# Fitting an antibody to the charged sheet of ribosomal protein uL30

A binder that covers a surface of lysines and glutamates has to compensate for the water it strips from them, while still fitting the small hydrophobic side chains in between. That is the problem posed by the β-sheet and adjoining loops of large ribosomal subunit protein uL30 from Thermotoga petrophila. Here the binder is an antibody Fv. Every structure and binding effect described is computed, and none is measured.

Target: MPKKLKIKLVKSPIGYSWDQKDTVKRLGLRKLNQIVVKDDLPQIRGMIRKVRHLVEVEEIEEGGSNA

Starting Fv: VH: EVQLVQSGAEVKKPGASVKVSCKASGYTSTDYLDHWVRQAPGQGLEWIGGILEDSGYAFYRRKFQGRVTMTADTSTSTVYMELSSLRSEDTAVYYCARSSYDLDDSFYYWGQGTLVTVSS VL: DVQVTQSPSSLSASVGDRVTITCRSSQSLLDKVGKNQLSWYLHKPGKAPQLLIYEGSNRASGVPDRFSGSGSGTDFTLTISSLQPEDFATYYCQQGRRIPYTFGQGTKVEIK

Folding the sequences together gives this model.
């Protein structure tokens, strides 16, 4: 079953490396406390690891849906 | 300042569906979760689910899974909640709620509520 | 799911009394940046709920100083330092740490 990841930006990327700011942007996170949902894929996990100090992640079992 | 305005009261028979709308006005962001909460007569508050307007991705409490659908129309700043296969215990006031910019997991803005009555 | 339980379920008080309501969570509500994902609401019949406290202890905009929130992790308290006539209502705590978000069963504060 494909899992989803709820990713929330909980700390400002201001003051961190350009590479970390770019990673936050590539995850689609533009504002503090913003939430995105991504597929649980190796490249997404890699991006999360790079910015793990800036984000909260919740694994979501398939129970939510796109409209 | 954000205001949430919901559609009017509904009376339904068991087995029917209801679709409640919630239109936001004022400055709003599509990057946060829009919530739906209900209160049945004599009961406490119950979270039903929420939707991310930008992606259309929705989260539902398990007891409503399969009966509830949440959708968003970002062009009109309106979210919808549809509840199907209505039962008398679904009689409640249904609220939409939204956080402020800095308060994503709390419900700062509330709609006025929509009474849905299910009676045979 | 994360359960939150309020105590007491109801209480009777007079104007001017100090009122304390507790909320206990089945899991810690503290996030990785040290914020407690616990909110308090006031709800009167016929009106929408009103946010009082967010992140365990922060008053929402426009909420009077007599309302205060305290606690961390699993144990939280809402205190009304001097109860006013408009404060007779039902109060709810709500956890926002994990989906599904959940409310306490409510605490009805009634006039004595």
């Amino acid at each position: 079953m494909p899992k989803k990841l709820k990713i929330k930006l909980v700390k400002s990327p201001i003051g961190y490396s350009w590479d970390q700011k770019d990673t936050v942007k590539r995850l689609g996170l533009r504002k503090l406390n913003q939430i995105v949902v991504k597929d649980d894929l190796p490249q997404i996990r890699g991006m999360i690891r790079k910015v793990r100090h800036l984000v909260e992640v919740e694994e979501i079992e398939e129970g939510g849906s796109n409209a | 300042e954000v205001q949430l305005v919901q559609s009017g009261a509904e009376v339904k028979k068991p087995g029917a569906s209801v679709k409640v709308s919630c239109k936001a006005s004022g400055y709003t962001s599509t990057d946060y979760l829009d919530h739906w909460v209900r209160q049945a007569p004599g009961q406490g508050l119950e979270w039903i689910g929420g939707i991310l307007e930008d992606s259309g991705y929705a989260f539902y409490r398990r007891k409503f899974q399969g009966r509830v659908t949440m959708t968003a129309d970002t062009s009109t700043s309106t979210v919808y909640m549809e509840l199907s296969s209505l039962r008398s215990e679904d009689t409640a006031v249904y609220y939409c709620a939204r956080s402020s910019y800095d308060l994503d997991d709390s419900f700062y803005y509330w709609g006025q509520g929509t009474l849905v009555t299910v009676s045979s | 799911d994360v359960q939150v339980t309020q105590s007491p379920s109801s209480l009777s008080a007079s104007v001017g009394d100090r009122v304390t309501i507790t909320c206990r969570s089945s899991q810690s509500l503290l996030d990785k940046v040290g914020k407690n994902q616990l909110s308090w609401y006031l709800h009167k019949p016929g009106k929408a709920p009103q946010l009082l406290i967010y992140e365990g202890s922060n008053r929402a905009s426009g909420v009077p100083d007599r309302f205060s929130g305290s606690g961390s992790g699993t144990d939280f308290t809402l205190t009304i330092s001097s109860l006013q006539p408009e404060d007779f209502a039902t109060y709810y705590c709500q956890q926002g740490r994990r989906i599904p978000y959940t409310f306490g069963q409510g605490t009805k504060v009634e006039i004595k």

HC and LC mark the antibody's heavy and light chains, and residues without either label belong to the target. Numbering runs sequentially along each chain. Each variant is built on the current lead, initially the starting Fv, and compared with it.

## 1. HC S100D/D104G

Both changes lie in CDR-H3, where HC S100 has no lasting target contact and HC D104 rests against N33. The pair is predicted to strengthen binding and becomes the current lead.

The glycine only grazes N33, while HC Y101 now meets that residue and hydrogen-bonds to it through its own backbone. HC Y32 releases L32 and N33, and HC D100 makes no steady contact. Glycine may let the loop settle differently, though this variant cannot separate the two changes.

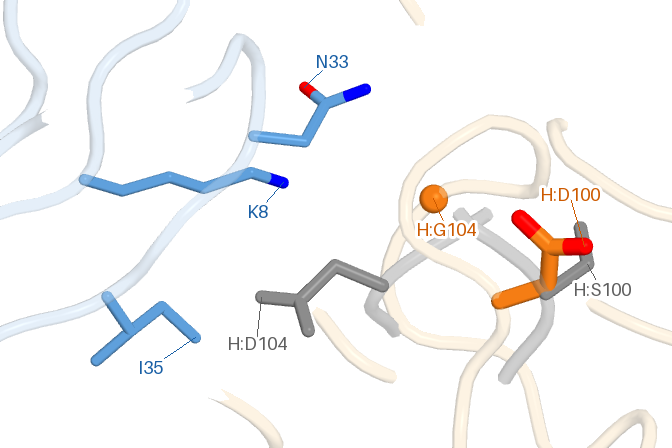
HC S100D/D104G with target K8, N33 and I35, showing old side chains in gray, new ones in orange and target residues in blue. Here and below, any dashes link polar atoms that lie close in one sampled model; the description keeps to bonds found in a majority of the models.

## 2. HC A58V/Y101D

HC A58 in CDR-H2 shares a backbone hydrogen bond with S65, and the HC Y101 ring lies against N33 and Q34. Replacing both is predicted to weaken binding.

The valine loses the S65 bond, and the aspartate keeps only the backbone bond to N33. Either loss could be responsible.

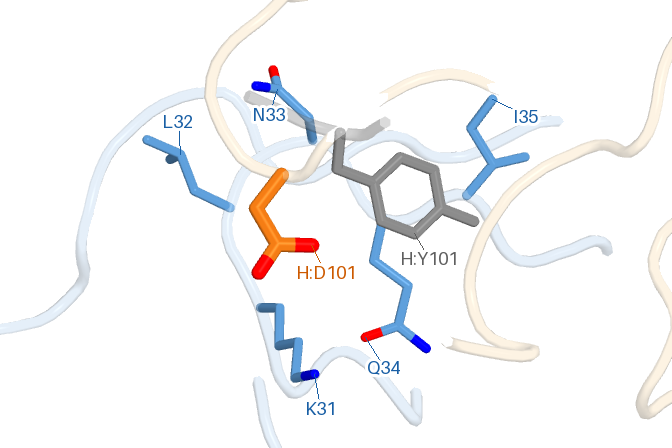
HC Y101D beside target residues K31 to I35.

## 3. HC Y101T and LC K32A

HC Y101 covers N33 and Q34. LC K32, in CDR-L1, touches V10 and E56 and hydrogen-bonds to the backbones of R52 and V55. This variant is predicted to weaken binding.

Both new residues keep the hydrogen bonds made by their own backbones, but the ring contacts and the bonds to R52 and V55 disappear. A lysine amine suits exposed carbonyls, so its removal plausibly contributes.

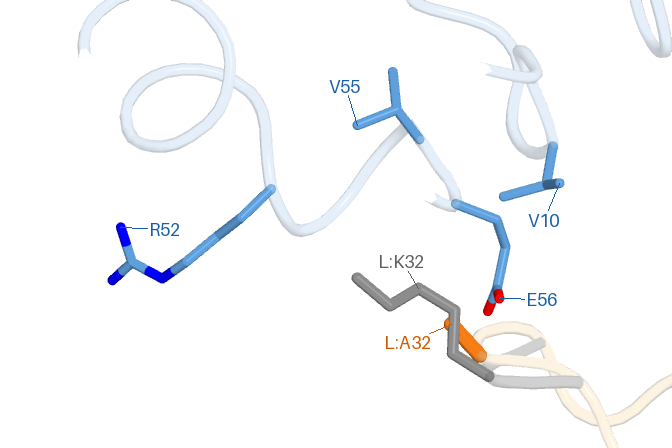
LC K32A with target V10, R52, V55 and E56.

## 4. HC G104Y

HC G104 only brushes N33. A tyrosine here is predicted to weaken binding.

The ring reaches N33, Q34 and I35, but HC D31 loses Q34 and HC Y57 loses K4 and G64. The added bulk seems to shift the Fv, buying local contact at the expense of the fit elsewhere.

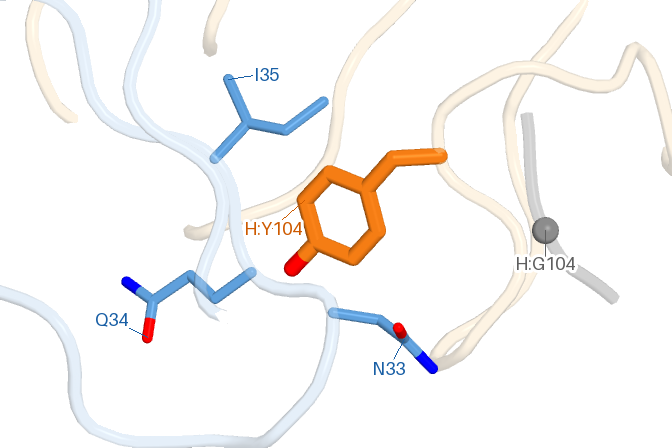
HC G104Y with target N33, Q34 and I35, the previous binder superimposed on the new pose.

## 5. LC V33I

LC V33 in CDR-L1 sits against V10. Isoleucine is predicted to weaken binding slightly.

It still meets V10, but neighboring LC K32 no longer does, suggesting little room for an extra carbon.

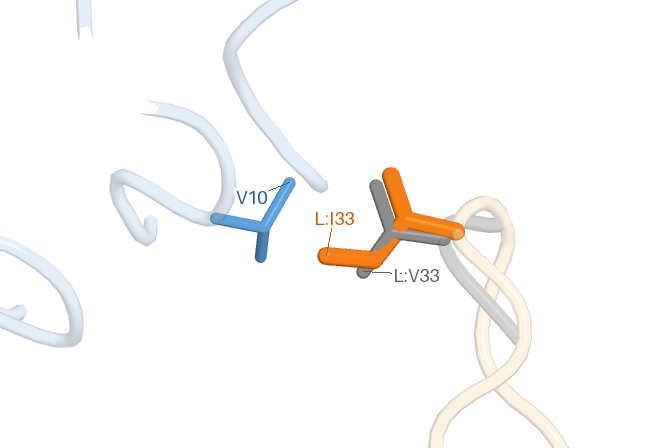
LC V33I beside target V10.

## 6. HC Y101T and LC R98I

HC Y101 contacts N33 and Q34, while LC R98 in CDR-L3 lies along E58. Together, the changes are predicted to weaken binding.

Threonine holds N33 but not Q34, and isoleucine scarcely reaches E58. Removing a positive charge beside a glutamate may be costly, although that change is not isolated.

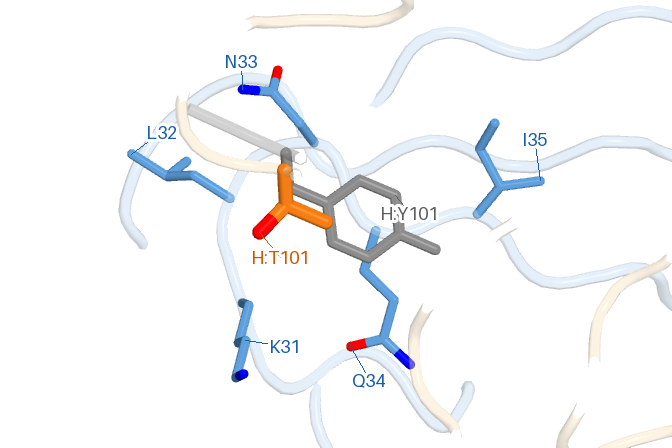
HC Y101T beside target residues K31 to I35.

## 7. HC S55N/A58T and LC K32Y/I99E

In CDR-H2, HC S55 has no steady partner and HC A58 bonds to the S65 backbone. LC K32 bonds to R52, V55 and E56, and LC I99 touches K6 and makes a backbone bond to E58. The combination is predicted to weaken binding greatly.

The Fv can no longer be placed reliably, so neither new contacts nor a cause can be assigned.

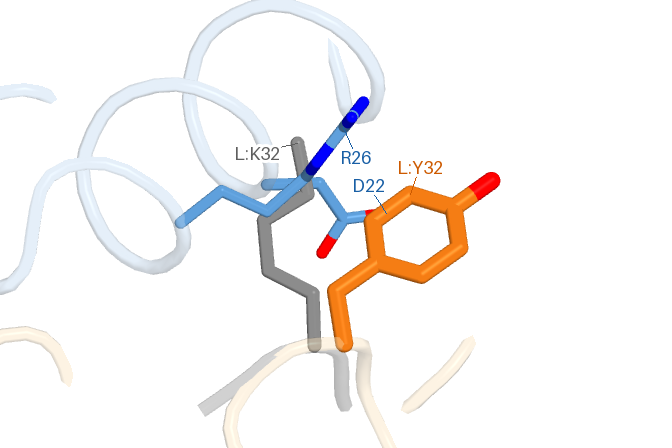
LC K32Y with target D22 and R26, the previous binder superimposed on the new pose.

## 8. HC S99E/G104N/F107M and LC D31I

In CDR-H3, HC S99 and HC F107 lack steady target contacts, and HC G104 skims N33. LC D31 in CDR-L1 sits near the like-charged E56. Predicted binding is essentially unchanged, and the current lead stays.

The asparagine hydrogen-bonds to K8 and touches N33, and the isoleucine meets V10 and E56. The other two remain unengaged, while HC L52 loses V36 and V37. Gains and losses may cancel.

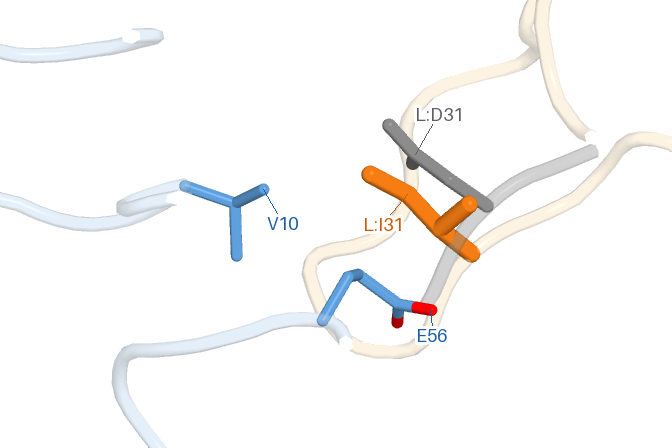
LC D31I with target V10 and E56.

## 9. LC V33F/R98H

LC V33 contacts V10, and LC R98 contacts E58. These changes are predicted to weaken binding sharply.

Phenylalanine spreads across V10 and H53 through E56, while histidine hardly reaches E58. The HC D31 salt bridge to R30 and the LC Y101 hydrogen bond to K6 both go. The large ring may displace the Fv, and losing the arginine may add to the cost.

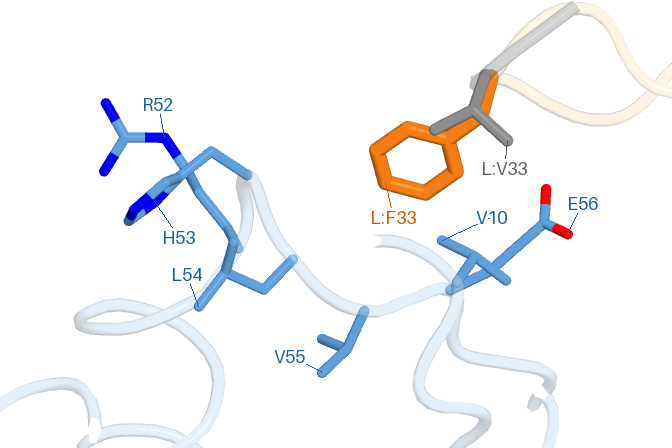
LC V33F with target V10 and R52 to E56.

## 10. LC D31I

LC D31, whose carboxylate lies near E56, now changes alone. Isoleucine is predicted to strengthen binding, and this variant becomes the current lead.

The new side chain nestles against V10 and E56, and LC Q37 gains a hydrogen bond to K8. The likely benefit is that nonpolar contact replaces charge repulsion. In variant 8, the accompanying HC changes probably offset this gain.

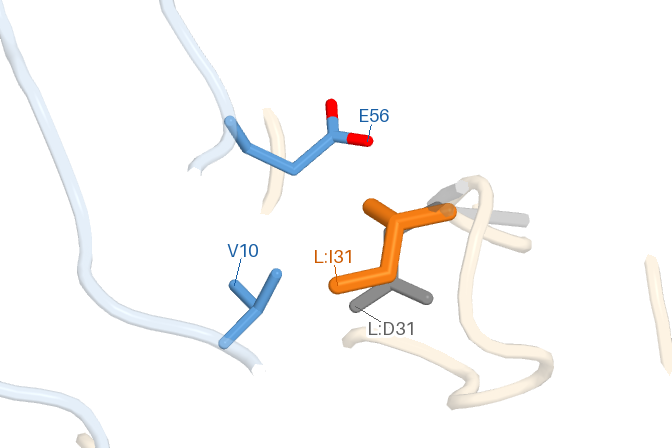
LC D31I beside target V10 and E56.

## 11. HC G104D

This change restores the original aspartate where HC G104 makes only glancing contact with N33. It is predicted to weaken binding.

The aspartate forms a salt bridge with K8, so the contacts do not explain the result. Taken with the tyrosine variant, it suggests that the loop benefits from glycine's small size or backbone freedom.

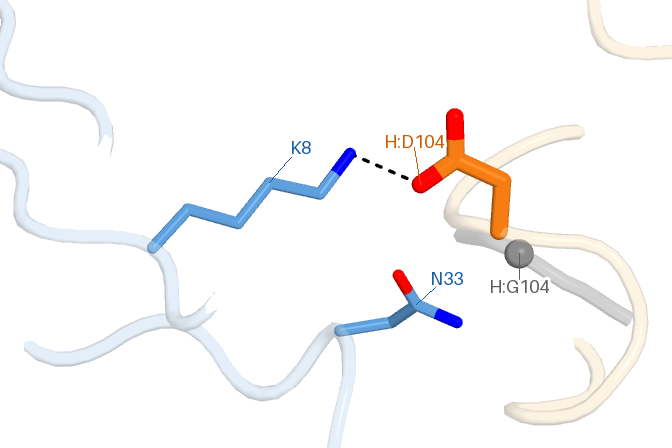
HC G104D with target K8 and N33.

## 12. LC K35I

LC K35 in CDR-L1 lies just within reach of V10, L32 and N33. Exchanging it for isoleucine is predicted to weaken binding.

Only a faint V10 contact remains, and HC Y101 loses its packing against N33. Hydrogen bonds appear elsewhere, however, leaving the cause unclear.

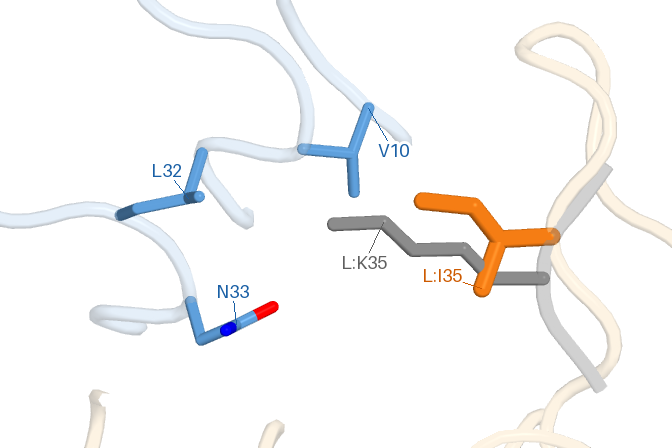
LC K35I with target V10, L32 and N33.

## 13. HC Y101T

In the current lead, HC Y101 touches K31, N33 and Q34 and makes its backbone bond to N33. Threonine alone leaves predicted binding about the same and is not kept.

It retains that bond and the K31 and N33 contacts, and adds a hydrogen bond to K31. The ring thus appears dispensable, which points toward the LC changes in variants 3 and 6, though those were made on an earlier lead.

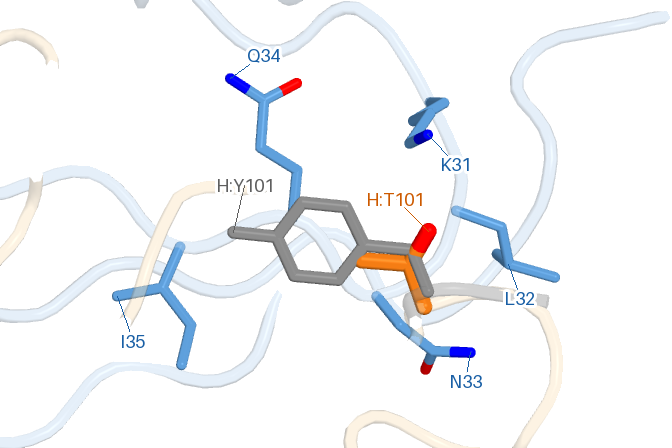
HC Y101T with target residues K31 to I35.

## 14. LC I99H

LC I99 in CDR-L3 leans on K6 and bonds to E58 through its backbone. Histidine is predicted to weaken binding.

Both contacts survive and a hydrogen bond to K6 appears, while HC L52 loses V36. An aliphatic group may suit the lysine's hydrocarbon stem better than a polar ring does.

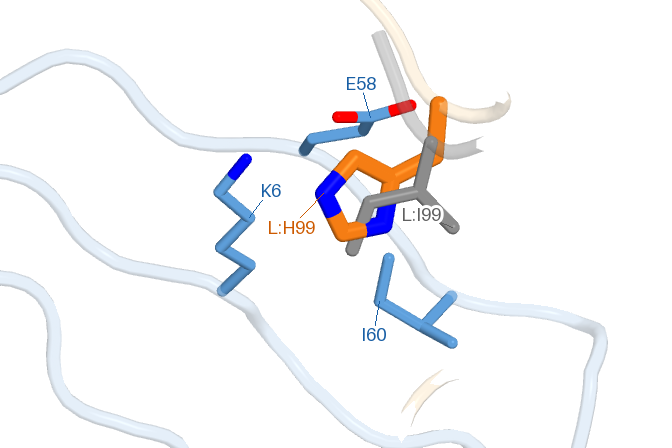
LC I99H with target K6, E58 and I60.

## 15. LC Q37E

LC Q37 in CDR-L1 hydrogen-bonds to K8. Glutamate is predicted to make little difference to binding, so glutamine stays.

The hydrogen bond becomes a salt bridge, whose extra attraction may be spent on desolvating the carboxylate.

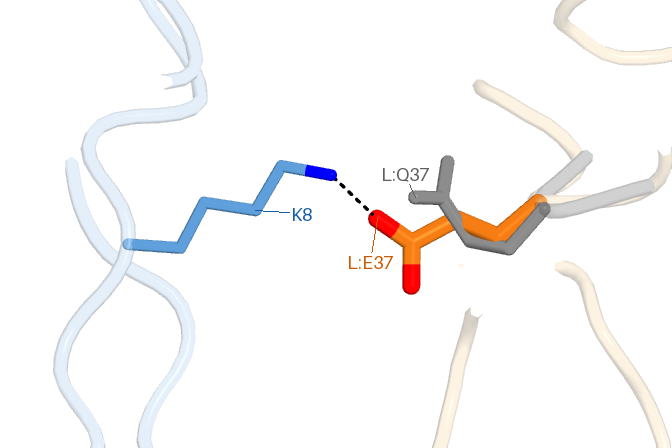
LC Q37E beside target K8.

## 16. HC A58V/Y101D

This pair returns on a lead where HC A58 only skirts G63 through S65, and HC Y101 contacts K31, N33 and Q34. It is again predicted to weaken binding.

Valine meets G64, but aspartate keeps only the backbone bond to N33, and HC L52 loses V36 and V37. Unlike threonine in variant 13, aspartate gives up the packing on this target loop, a plausible source of the penalty.

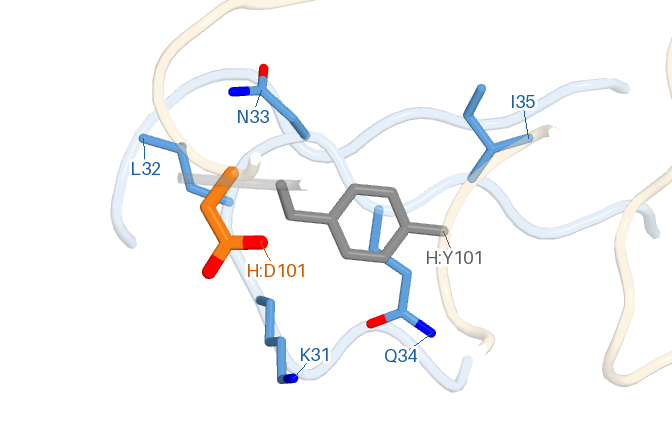
HC Y101D with target residues K31 to I35.

## 17. HC L33M/A58V/D105S and LC G96D

HC L33 in CDR-H1 grazes I35, HC A58 skims the target's tail, and HC D105 in CDR-H3 forms a salt bridge with K8. LC G96 in CDR-L3 has no steady contact. The set is predicted to strengthen binding slightly and becomes the current lead.

Serine hydrogen-bonds to K8, and the new aspartate sits at the fringe of K6 and K8, perhaps replacing the lost charge. Methionine and valine make only marginal contact. No single change can be credited, but valine's presence here suggests that HC Y101D was the liability in variants 2 and 16.

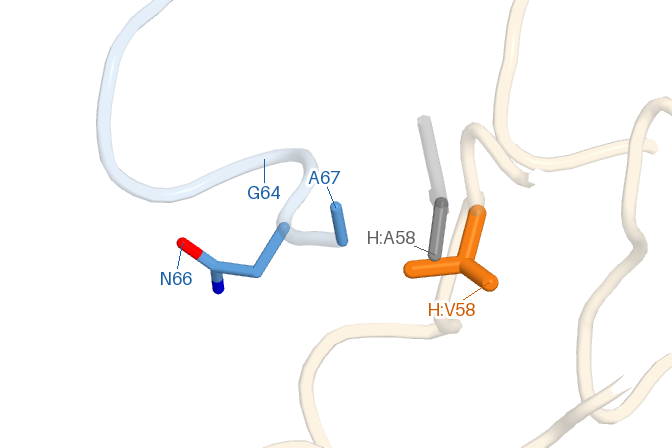
HC A58V with target G64, N66 and A67.

## What this target asks of a binder

Variant 17 is the best design overall, carrying HC L33M/A58V/S100D/D104G/D105S and LC D31I/G96D. Together these changes are predicted to strengthen binding greatly over the start, with moderate confidence in the modelled interface.

Final Fv: VH: EVQLVQSGAEVKKPGASVKVSCKASGYTSTDYMDHWVRQAPGQGLEWIGGILEDSGYVFYRRKFQGRVTMTADTSTSTVYMELSSLRSEDTAVYYCARSDYDLGSSFYYWGQGTLVTVSS VL: DVQVTQSPSSLSASVGDRVTITCRSSQSLLIKVGKNQLSWYLHKPGKAPQLLIYEGSNRASGVPDRFSGSGSGTDFTLTISSLQPEDFATYYCQQDRRIPYTFGQGTKVEIK

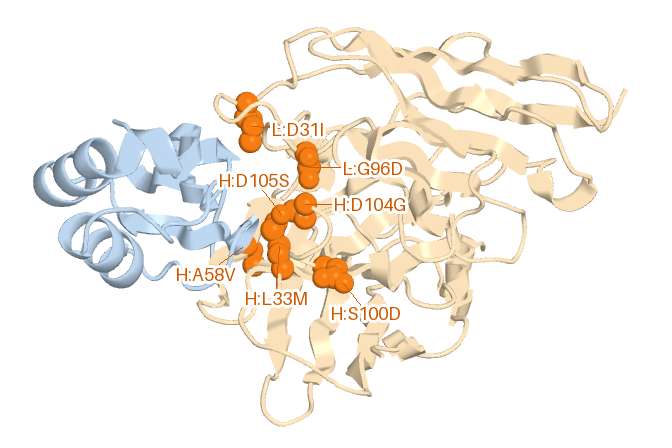
The final complex, with the target in pale blue, the binder in pale orange and side chains that differ from the start as orange spheres.

The predictions favor modest aliphatic side chains on the sheet: LC I31 and LC V33 around V10, and LC I99 near K6 and E58. They also favor keeping LC K35 and, less certainly, LC K32 at the R52 and V55 backbones and LC R98 beside E58. CDR-H3 does best with glycine at HC 104 and tyrosine or threonine at HC 101, against N33.

HC L52, HC Y57 and HC F59 cover the hydrophobic patch of I35, V36, V37 and I60, while HC D31 and HC D54 pair with R30, although none of these positions is varied. Neutral hydrogen-bonding partners at LC 37 and HC 105 appear sufficient for K8.

The predictions disfavor an acid facing E56, added bulk at HC 104 or LC 33, and probably aspartate at HC 101. On this surface, an extra salt bridge or a broader contact is not enough by itself to improve predicted binding.